The site on this DUF3224 domain-containing protein from Faecalibacterium poses a mixed chemical problem. Its loops present greasy side chains among polar groups, beside strands carrying positively charged arginines. A binder has to cover the former while replacing the hydrogen bonds that water offers the latter.

Target sequence: MTEHRYQIQVSTQLGMRRGTLTWTEQGSALQGTLHFLHRANPFSGQVCSAGRRAFSGQIQTLVSRIPYQADCVLAGSGLTGTFHTASGDYSIVGEAFGPESTLSEETT

Starting 93-residue minibinder: NSNKKKKKKEKKKKIKKAIKKILKAAEEADSVEEIMDLIETLYQAVKQLGMLSDAIKELIEEYHKQAQNLSIEELKSFFKRFASEILKIIDSQ

Predicted complex (target, then binder):
């Protein structure tokens, strides 16, 4: 089981908003959490060729839900991609951090 | 009396409710980051409902620019005025 952690910047029309992507991969499947706009939202998707990751979920805000499909490319420690929503697309740039912080104890 | 008129009134009602929730959250906010996330939240809500006119867009962008130089207390006061102005525009549309 491999866990990935990225600090991300999401480019909106109002500028940049920070967030975090964390996920685990099992074979070609992935599942994780997007922290954005002060909320944590689950997502799921798949590992694709050439460092690509495709996943979907909902960004739940205080007042609405924003369904999205994300397409990202992992290269080195970096991540680039896009959130696609019905009301627009938002570019994502990220950098990997803390690769071992999620490892739970295997003994218990 | 078309379905468009009924849907427009429903959308205005949703936006007004959202603005009231966001105003309350802004008053309770503990950081500049939280306030800025609330401005983004409002922008997305208005856009999602198809009510993001040029006037509203320009107003949100103007307040976002001004907010970069404000303290959290100034931002809370700024957010109150900003929300009031958005409501006025929505009522006129």

All structures here are models, so every effect on binding is a prediction rather than a measurement. Each mutant carries substitutions in the binder and is compared with the parent, the best design so far. Only an improvement is carried forward.

## Positions 40 and 64

Problem: What happens to predicted binding with Glu40Gln and His64Met?

Solution: It gets weaker. In helix 2, Gln40 keeps the hydrogen bond to target Thr12 but trades contact with target Arg17 for Leu14. Losing a negative charge near that arginine may hurt. In helix 3, Met64 only grazes target Leu14, whose backbone His64 hydrogen-bonds.

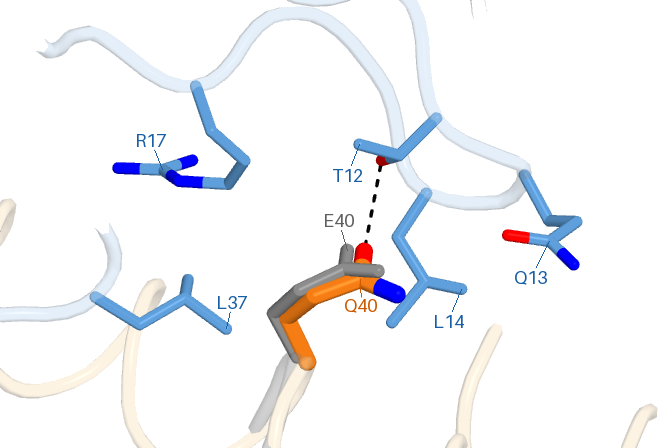
Glu40Gln near target Thr12, Leu14 and Arg17, with the old side chain gray, the new one orange and the target blue. Each close-up shows one of several predicted models, with close polar atoms joined by dashes; a bond that most other predictions lack is treated as absent in the text.

## Positions 33 and 40

Problem: How would Glu33Val and Glu40Pro change modelled engagement with the target?

Solution: They weaken it greatly, leaving no reliable pose. Valine cannot reproduce the salt bridge from Glu33 to target Arg17. Proline cannot offer Glu40's hydrogen bond to target Thr12 and may also kink helix 2.

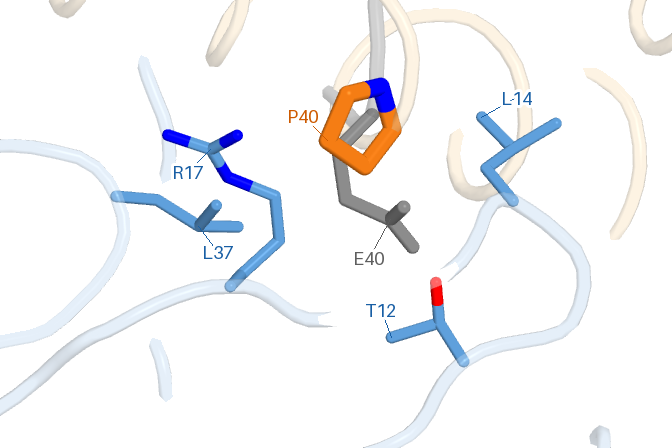
Glu40Pro, overlaid on the parent's pose, near target Thr12 and Arg17.

## Positions 37 and 47

Problem: Are Asp37His and Lys47Asp predicted to mature affinity?

Solution: No, they erode it severely, and docking becomes uncertain. In the parent's helix 2, Asp37 pairs with target Arg17 and hydrogen-bonds to His38, while Lys47 bonds to the backbone of target Ser87. Histidine lacks the negative charge, and aspartate is probably too short to stand in for lysine.

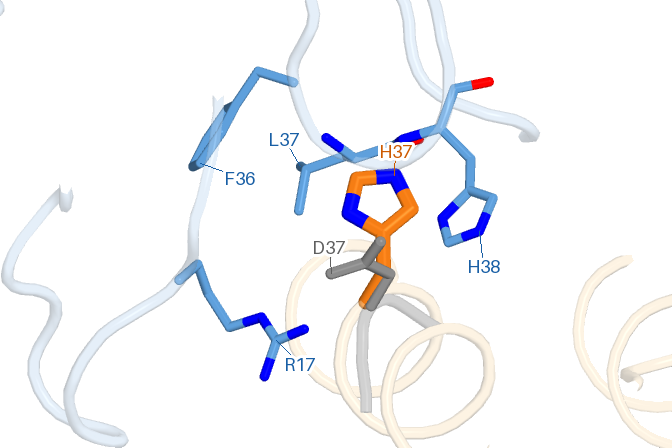
Asp37His, overlaid on the parent's pose, near target Arg17, Leu37 and His38.

## Positions 18 and 21

Problem: Do Ala18Glu and Lys21Glu cost us any predicted binding?

Solution: Yes, some is lost. Both helix 1 positions originally rest on target Val63. Glu18 adds hydrogen bonds to target Thr61 and the backbone of Leu62 and Val63, while binder Ile22 shifts from Val63 to Leu62. The new bonds may not repay the cost of putting two carboxylates against a greasy loop.

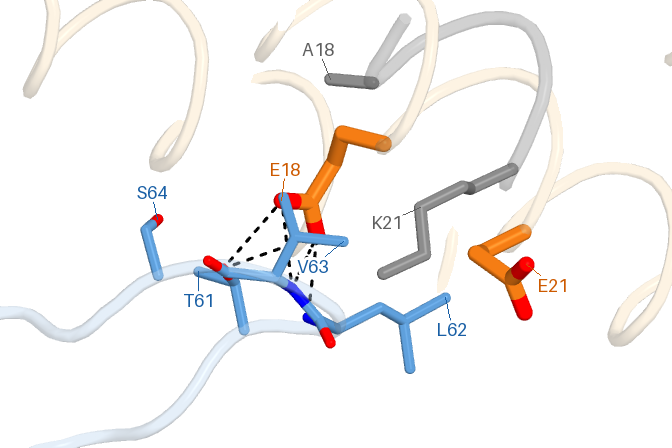
Ala18Glu and Lys21Glu beside target Thr61, Leu62 and Val63.

## Positions 23 and 64

Problem: Are Leu23Gly and His64Met harmful or helpful in the model?

Solution: Neither, apparently. Position 23 in helix 1 has no lasting target contact either way, and Met64 again gives up the bond to target Leu14. That bond seems dispensable, which points to Glu40Gln as the likelier culprit in the first mutant.

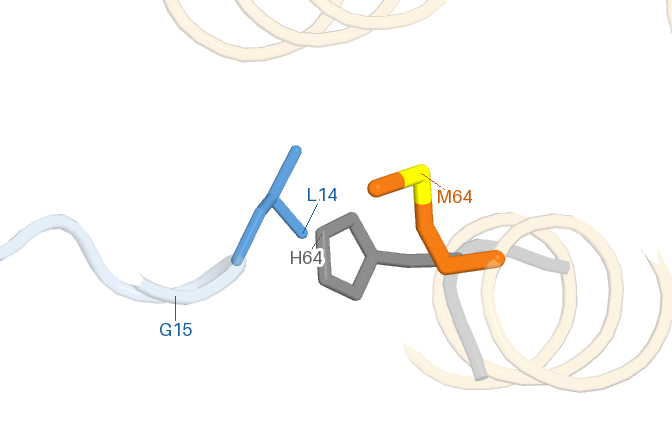
His64Met beside target Leu14 and Gly15.

## Positions 37 and 38

Problem: Is Asp37Glu with Leu38Lys a predicted gain or loss for binding?

Solution: Seemingly a large loss, with no dependable pose. Glutamate keeps the charge, but its extra length may spoil the fit between target Arg17 and His38. Alternatively, lysine may be unwelcome where binder Leu38 brushes hydrophobic target Leu62.

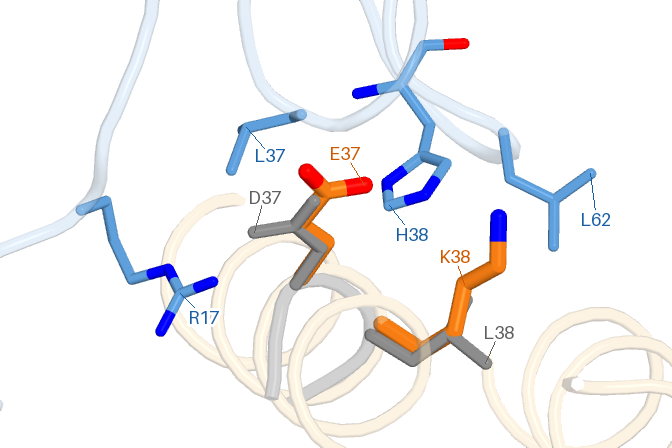
Asp37Glu and Leu38Lys, overlaid on the parent's pose, near target Arg17, His38 and Leu62.

## Positions 25 and 45

Problem: What happens to computed binding if we go with Ala25Ile and Ala45Val?

Solution: It gets much weaker, and the complex is no longer well defined. Ala25 in helix 1 skims target Leu62, and Ala45 in helix 2 skims target Val63 and Ser64. Larger, branched side chains may crowd this loop or disturb the helices.

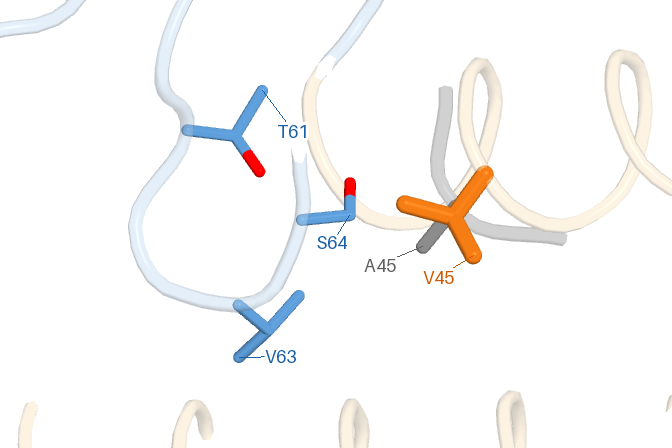
Ala45Val near target Thr61, Val63 and Ser64.

## Positions 34 and 47

Problem: How would Glu34Gln and Lys47Arg change predicted engagement?

Solution: They weaken it. In helix 2, Gln34 still lies against target His38, while Arg47 retains the bond to target Ser87 and adds one to Tyr90. These contacts do not explain the decline.

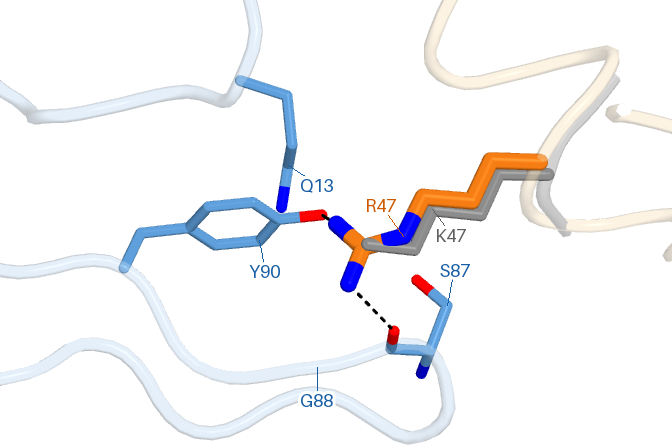
Lys47Arg near target Gln13, Ser87 and Tyr90.

## Positions 40 and 64 again

Problem: Would Glu40Leu with His64Met count as affinity-maturing in the model?

Solution: No, predicted affinity erodes sharply and no convincing pose emerges. Since Met64 is tolerated elsewhere, Leu40 is the main suspect. It has neither glutamate's charge nor the ability to hydrogen-bond to target Thr12, which even glutamine preserves.

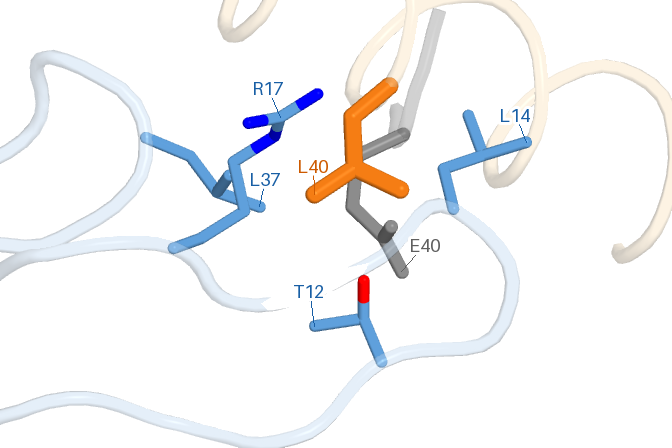
Glu40Leu among target Thr12, Leu14, Arg17 and Leu37.

## Positions 18 and 33

Problem: Do Ala18Met and Glu33His cost anything in modelled binding?

Solution: Yes, a great deal, and the binder's placement becomes doubtful. Methionine may be too bulky where Ala18 meets target Val63. Histidine, like valine before it, removes the carboxylate that pairs with target Arg17.

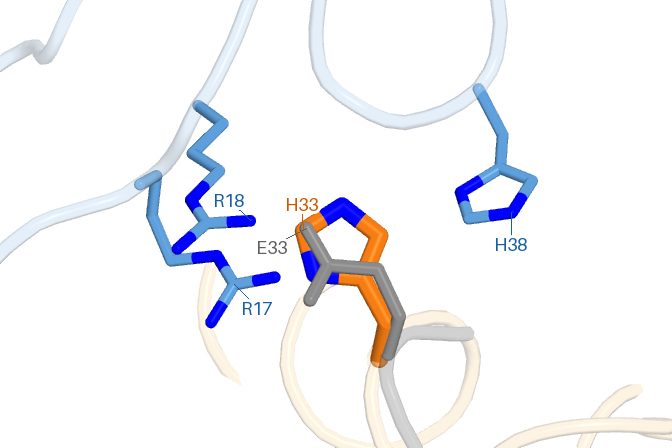
Glu33His, overlaid on the parent's pose, near target Arg17, Arg18 and His38.

## Positions 44 and 45

Problem: Are Gln44Tyr and Ala45Glu predicted to be harmful or helpful?

Solution: Very harmful, apparently, with no trustworthy pose. Gln44 in helix 2 lies against target Ile66 and hydrogen-bonds to Tyr90, a fit that a rigid ring may not reproduce. Glu45 would bring both bulk and charge toward target Val63.

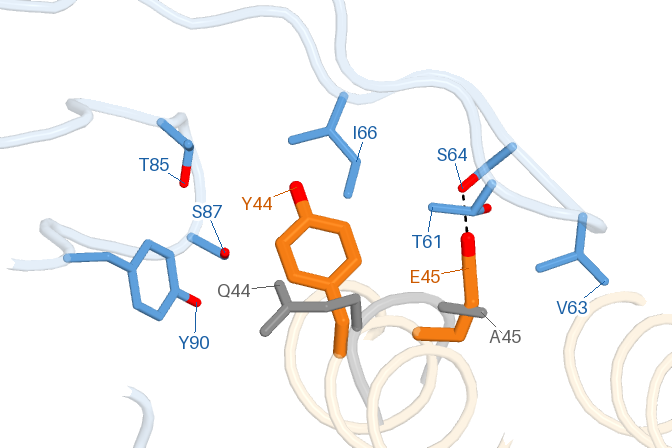
Gln44Tyr and Ala45Glu near target Val63, Ser64, Ile66 and Tyr90.

## Positions 60 and 61

Problem: Is Ile60Ser with Glu61Gln a gain or a loss for predicted binding?

Solution: Seemingly a gain, and this mutant becomes the parent. Both helix 3 positions still touch target Leu14, and Gln61 adds a hydrogen bond to the backbone of target Gln13. Unlike a carboxylate, its amide can donate to a carbonyl, though the smaller Ser60 may also contribute. Binder Met36 and His64 now reach target Arg17, while binder Thr41 loosens from target Thr61.

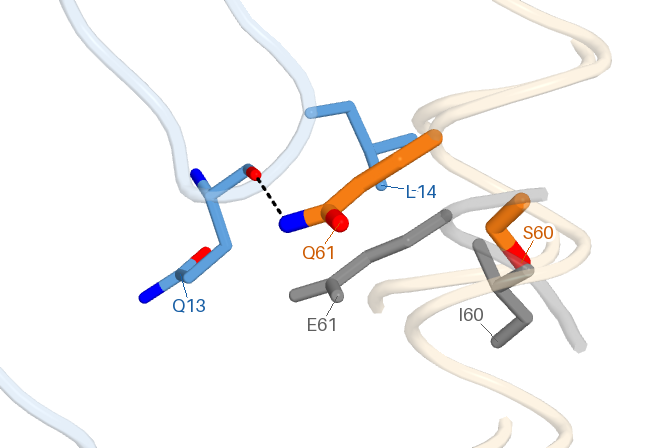
Ile60Ser and Glu61Gln beside target Gln13 and Leu14.

## Positions 26 and 71

Problem: What happens to predicted binding with Ala26Gly and Ser71Asn?

Solution: It gets far weaker, and the model settles on no clear pose. Neither Ala26 in helix 1 nor Ser71 in a loop steadily touches the target, so contacts offer no explanation. Glycine might destabilize the helix.

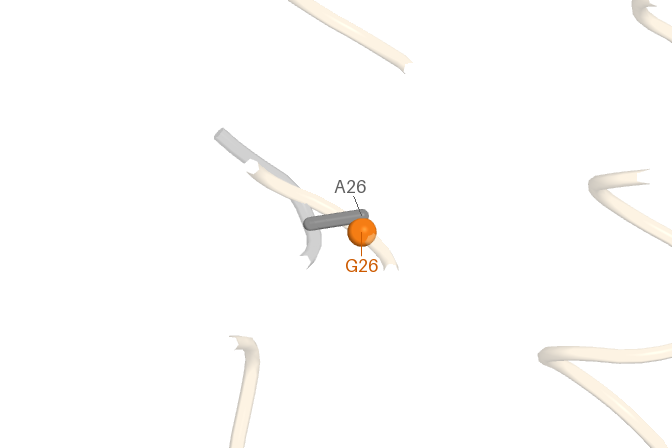
Ala26Gly, with no target residue close enough to draw.

## Positions 33 and 48

Problem: How would Glu33Gly and Gln48Leu change computed engagement?

Solution: They weaken it drastically, leaving docking unresolved. In this parent, Glu33 forms salt bridges with target Arg17 and Arg18, and Gln48 in helix 2 hydrogen-bonds to target Ser64 and the backbone of Arg65. Neither new side chain can supply those interactions.

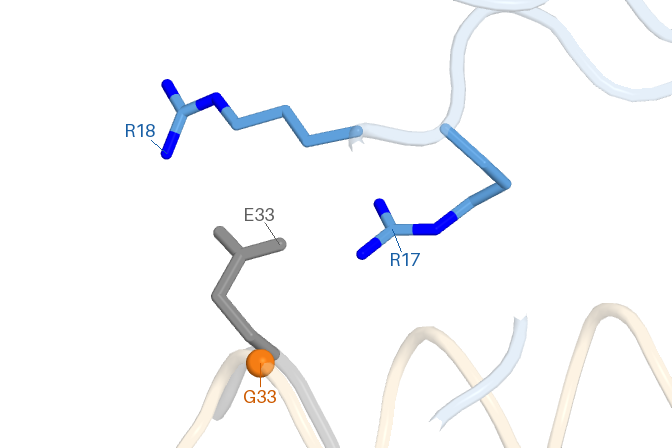
Glu33Gly, overlaid on the parent's pose, near target Arg17 and Arg18.

## Positions 37 and 41

Problem: Are Asp37Arg and Thr41Asn expected to mature affinity?

Solution: No, they erode it steeply, and no credible pose remains. Arginine puts a positive charge where Asp37 pairs with target Arg17, so repulsion is plausible. Binder Thr41 only brushes target Leu37 and the loop from Thr61 to Val63, and asparagine's share of the loss is unknown.

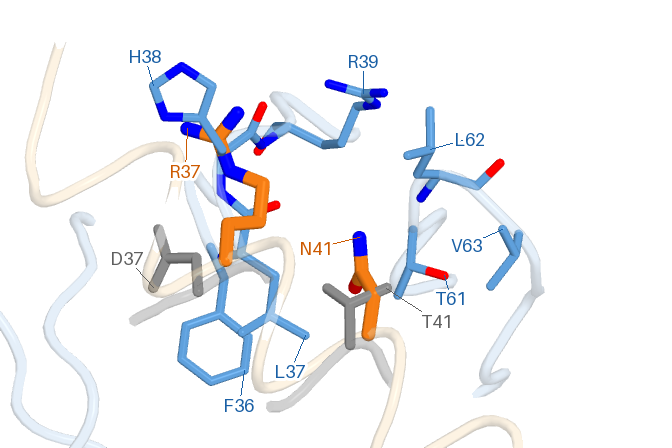
Asp37Arg and Thr41Asn, overlaid on the parent's pose, near target Leu37, His38 and Thr61.

## Positions 3 and 91

Problem: Do Asn3Ser and Asp91Asn cost us any predicted binding?

Solution: No, it holds about level. These positions, in helices 1 and 4 near the chain ends, have no persistent target contact before or after.

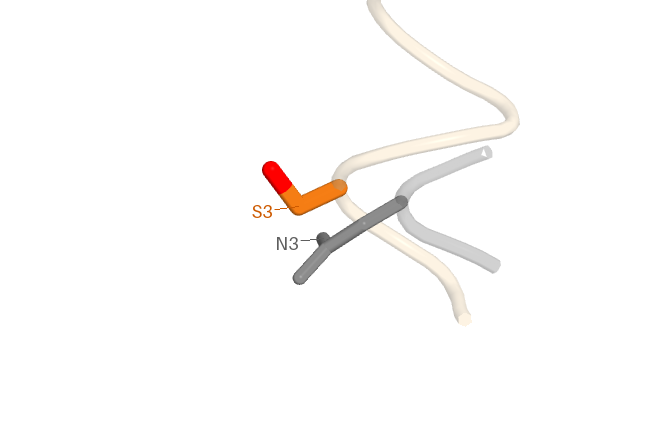
Asn3Ser, with no target residue within drawing range.

## Positions 43 and 57

Problem: Are Tyr43Phe and Lys57Thr harmful or helpful to modelled binding?

Solution: Helpful, apparently, and this mutant becomes the parent. In helix 2, Phe43 keeps the ring against target Gln13 and Leu14, shedding a hydroxyl that makes no hydrogen bond to the target in the outgoing parent. That may ease burial. Thr57 in helix 3, like the lysine, only grazes this loop, and binder Glu33 loses its salt bridge to target Arg18. Neither substitution can be credited alone.

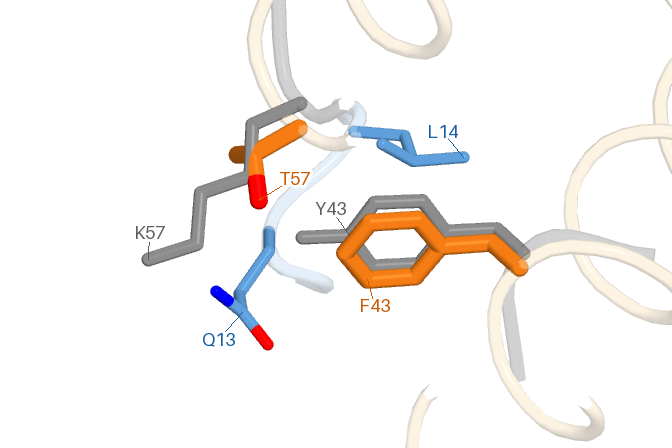
Tyr43Phe and Lys57Thr beside target Gln13 and Leu14.

## Positions 43 and 61

Problem: Is Phe43Ile with Gln61Arg a predicted gain or loss for binding?

Solution: Seemingly a large loss. Both new side chains make only glancing contact with target Gln13 and Leu14, so the ring's packing and Gln61's backbone bond disappear. Binder Met36, Glu40 and Lys47 also lose contacts with target Arg17, Leu14 and Gln13, respectively, suggesting a wider loosening.

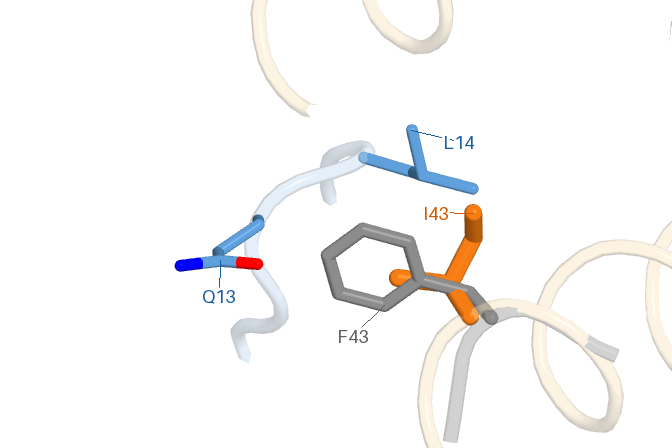
Phe43Ile beside target Gln13 and Leu14.

## Positions 36 and 45

Problem: What happens to computed binding if we go with Met36Gln and Ala45Phe?

Solution: It gets much weaker, without a believable pose. Met36 in helix 2 rests against target Arg17, which polar glutamine may cover less well. Phenylalanine probably crowds target Val63, consistent with the other enlargements of Ala45.

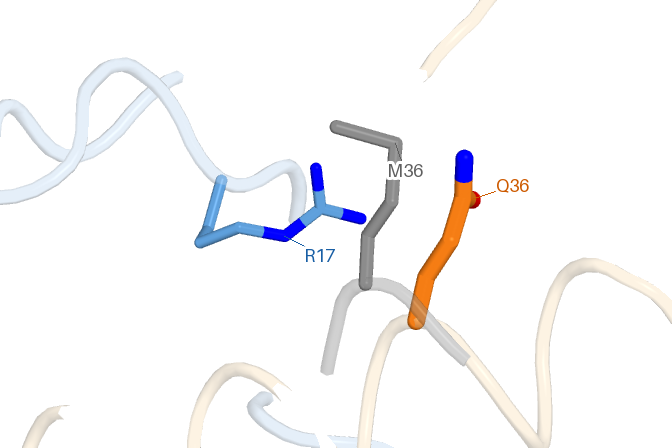
Met36Gln, overlaid on the parent's pose, beside target Arg17.

## What the predictions favor

The best design carries Tyr43Phe, Lys57Thr, Ile60Ser and Glu61Gln. It is predicted to bind far better than the starting design, with a confidently modelled interface.

Final sequence: NSNKKKKKKEKKKKIKKAIKKILKAAEEADSVEEIMDLIETLFQAVKQLGMLSDAITELSQEYHKQAQNLSIEELKSFFKRFASEILKIIDSQ

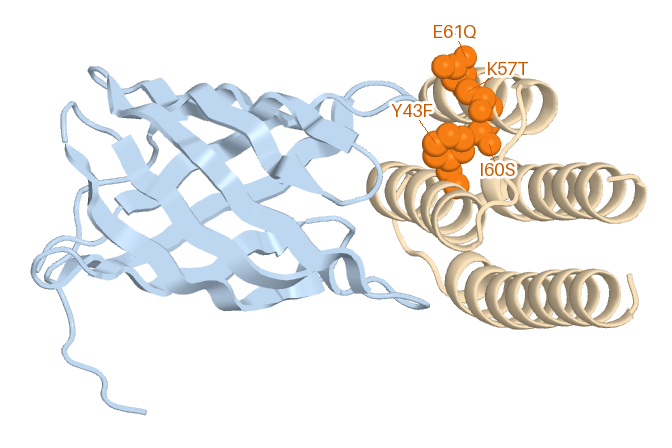
The final complex, with the target pale blue, the binder pale orange and side chains that differ from the start as orange spheres.

Helix 2 carries most of the interface. The predictions favor acidic Glu33, Asp37 and Glu40 around target Arg17, with Met36 alongside and Glu40 bonding to target Thr12. Farther along, they favor hydrogen bonding from Gln44, Lys47 and Gln48 to target Tyr90, Ser87 and Ser64. Target Gln13 and Leu14 appear to suit an aromatic ring at binder position 43, a small side chain at 60 and an amide at 61, while target Val63 suits nonpolar packing from helix 1.

Because substitutions come in pairs, these preferences are inferences. The models argue against removing the acids near target Arg17, adding carboxylates beside target Leu62 and Val63, or enlarging binder Ala18, Ala25 and Ala45. They also caution against adding hydrogen bonds for their own sake, since extra bonds can accompany weaker predicted binding.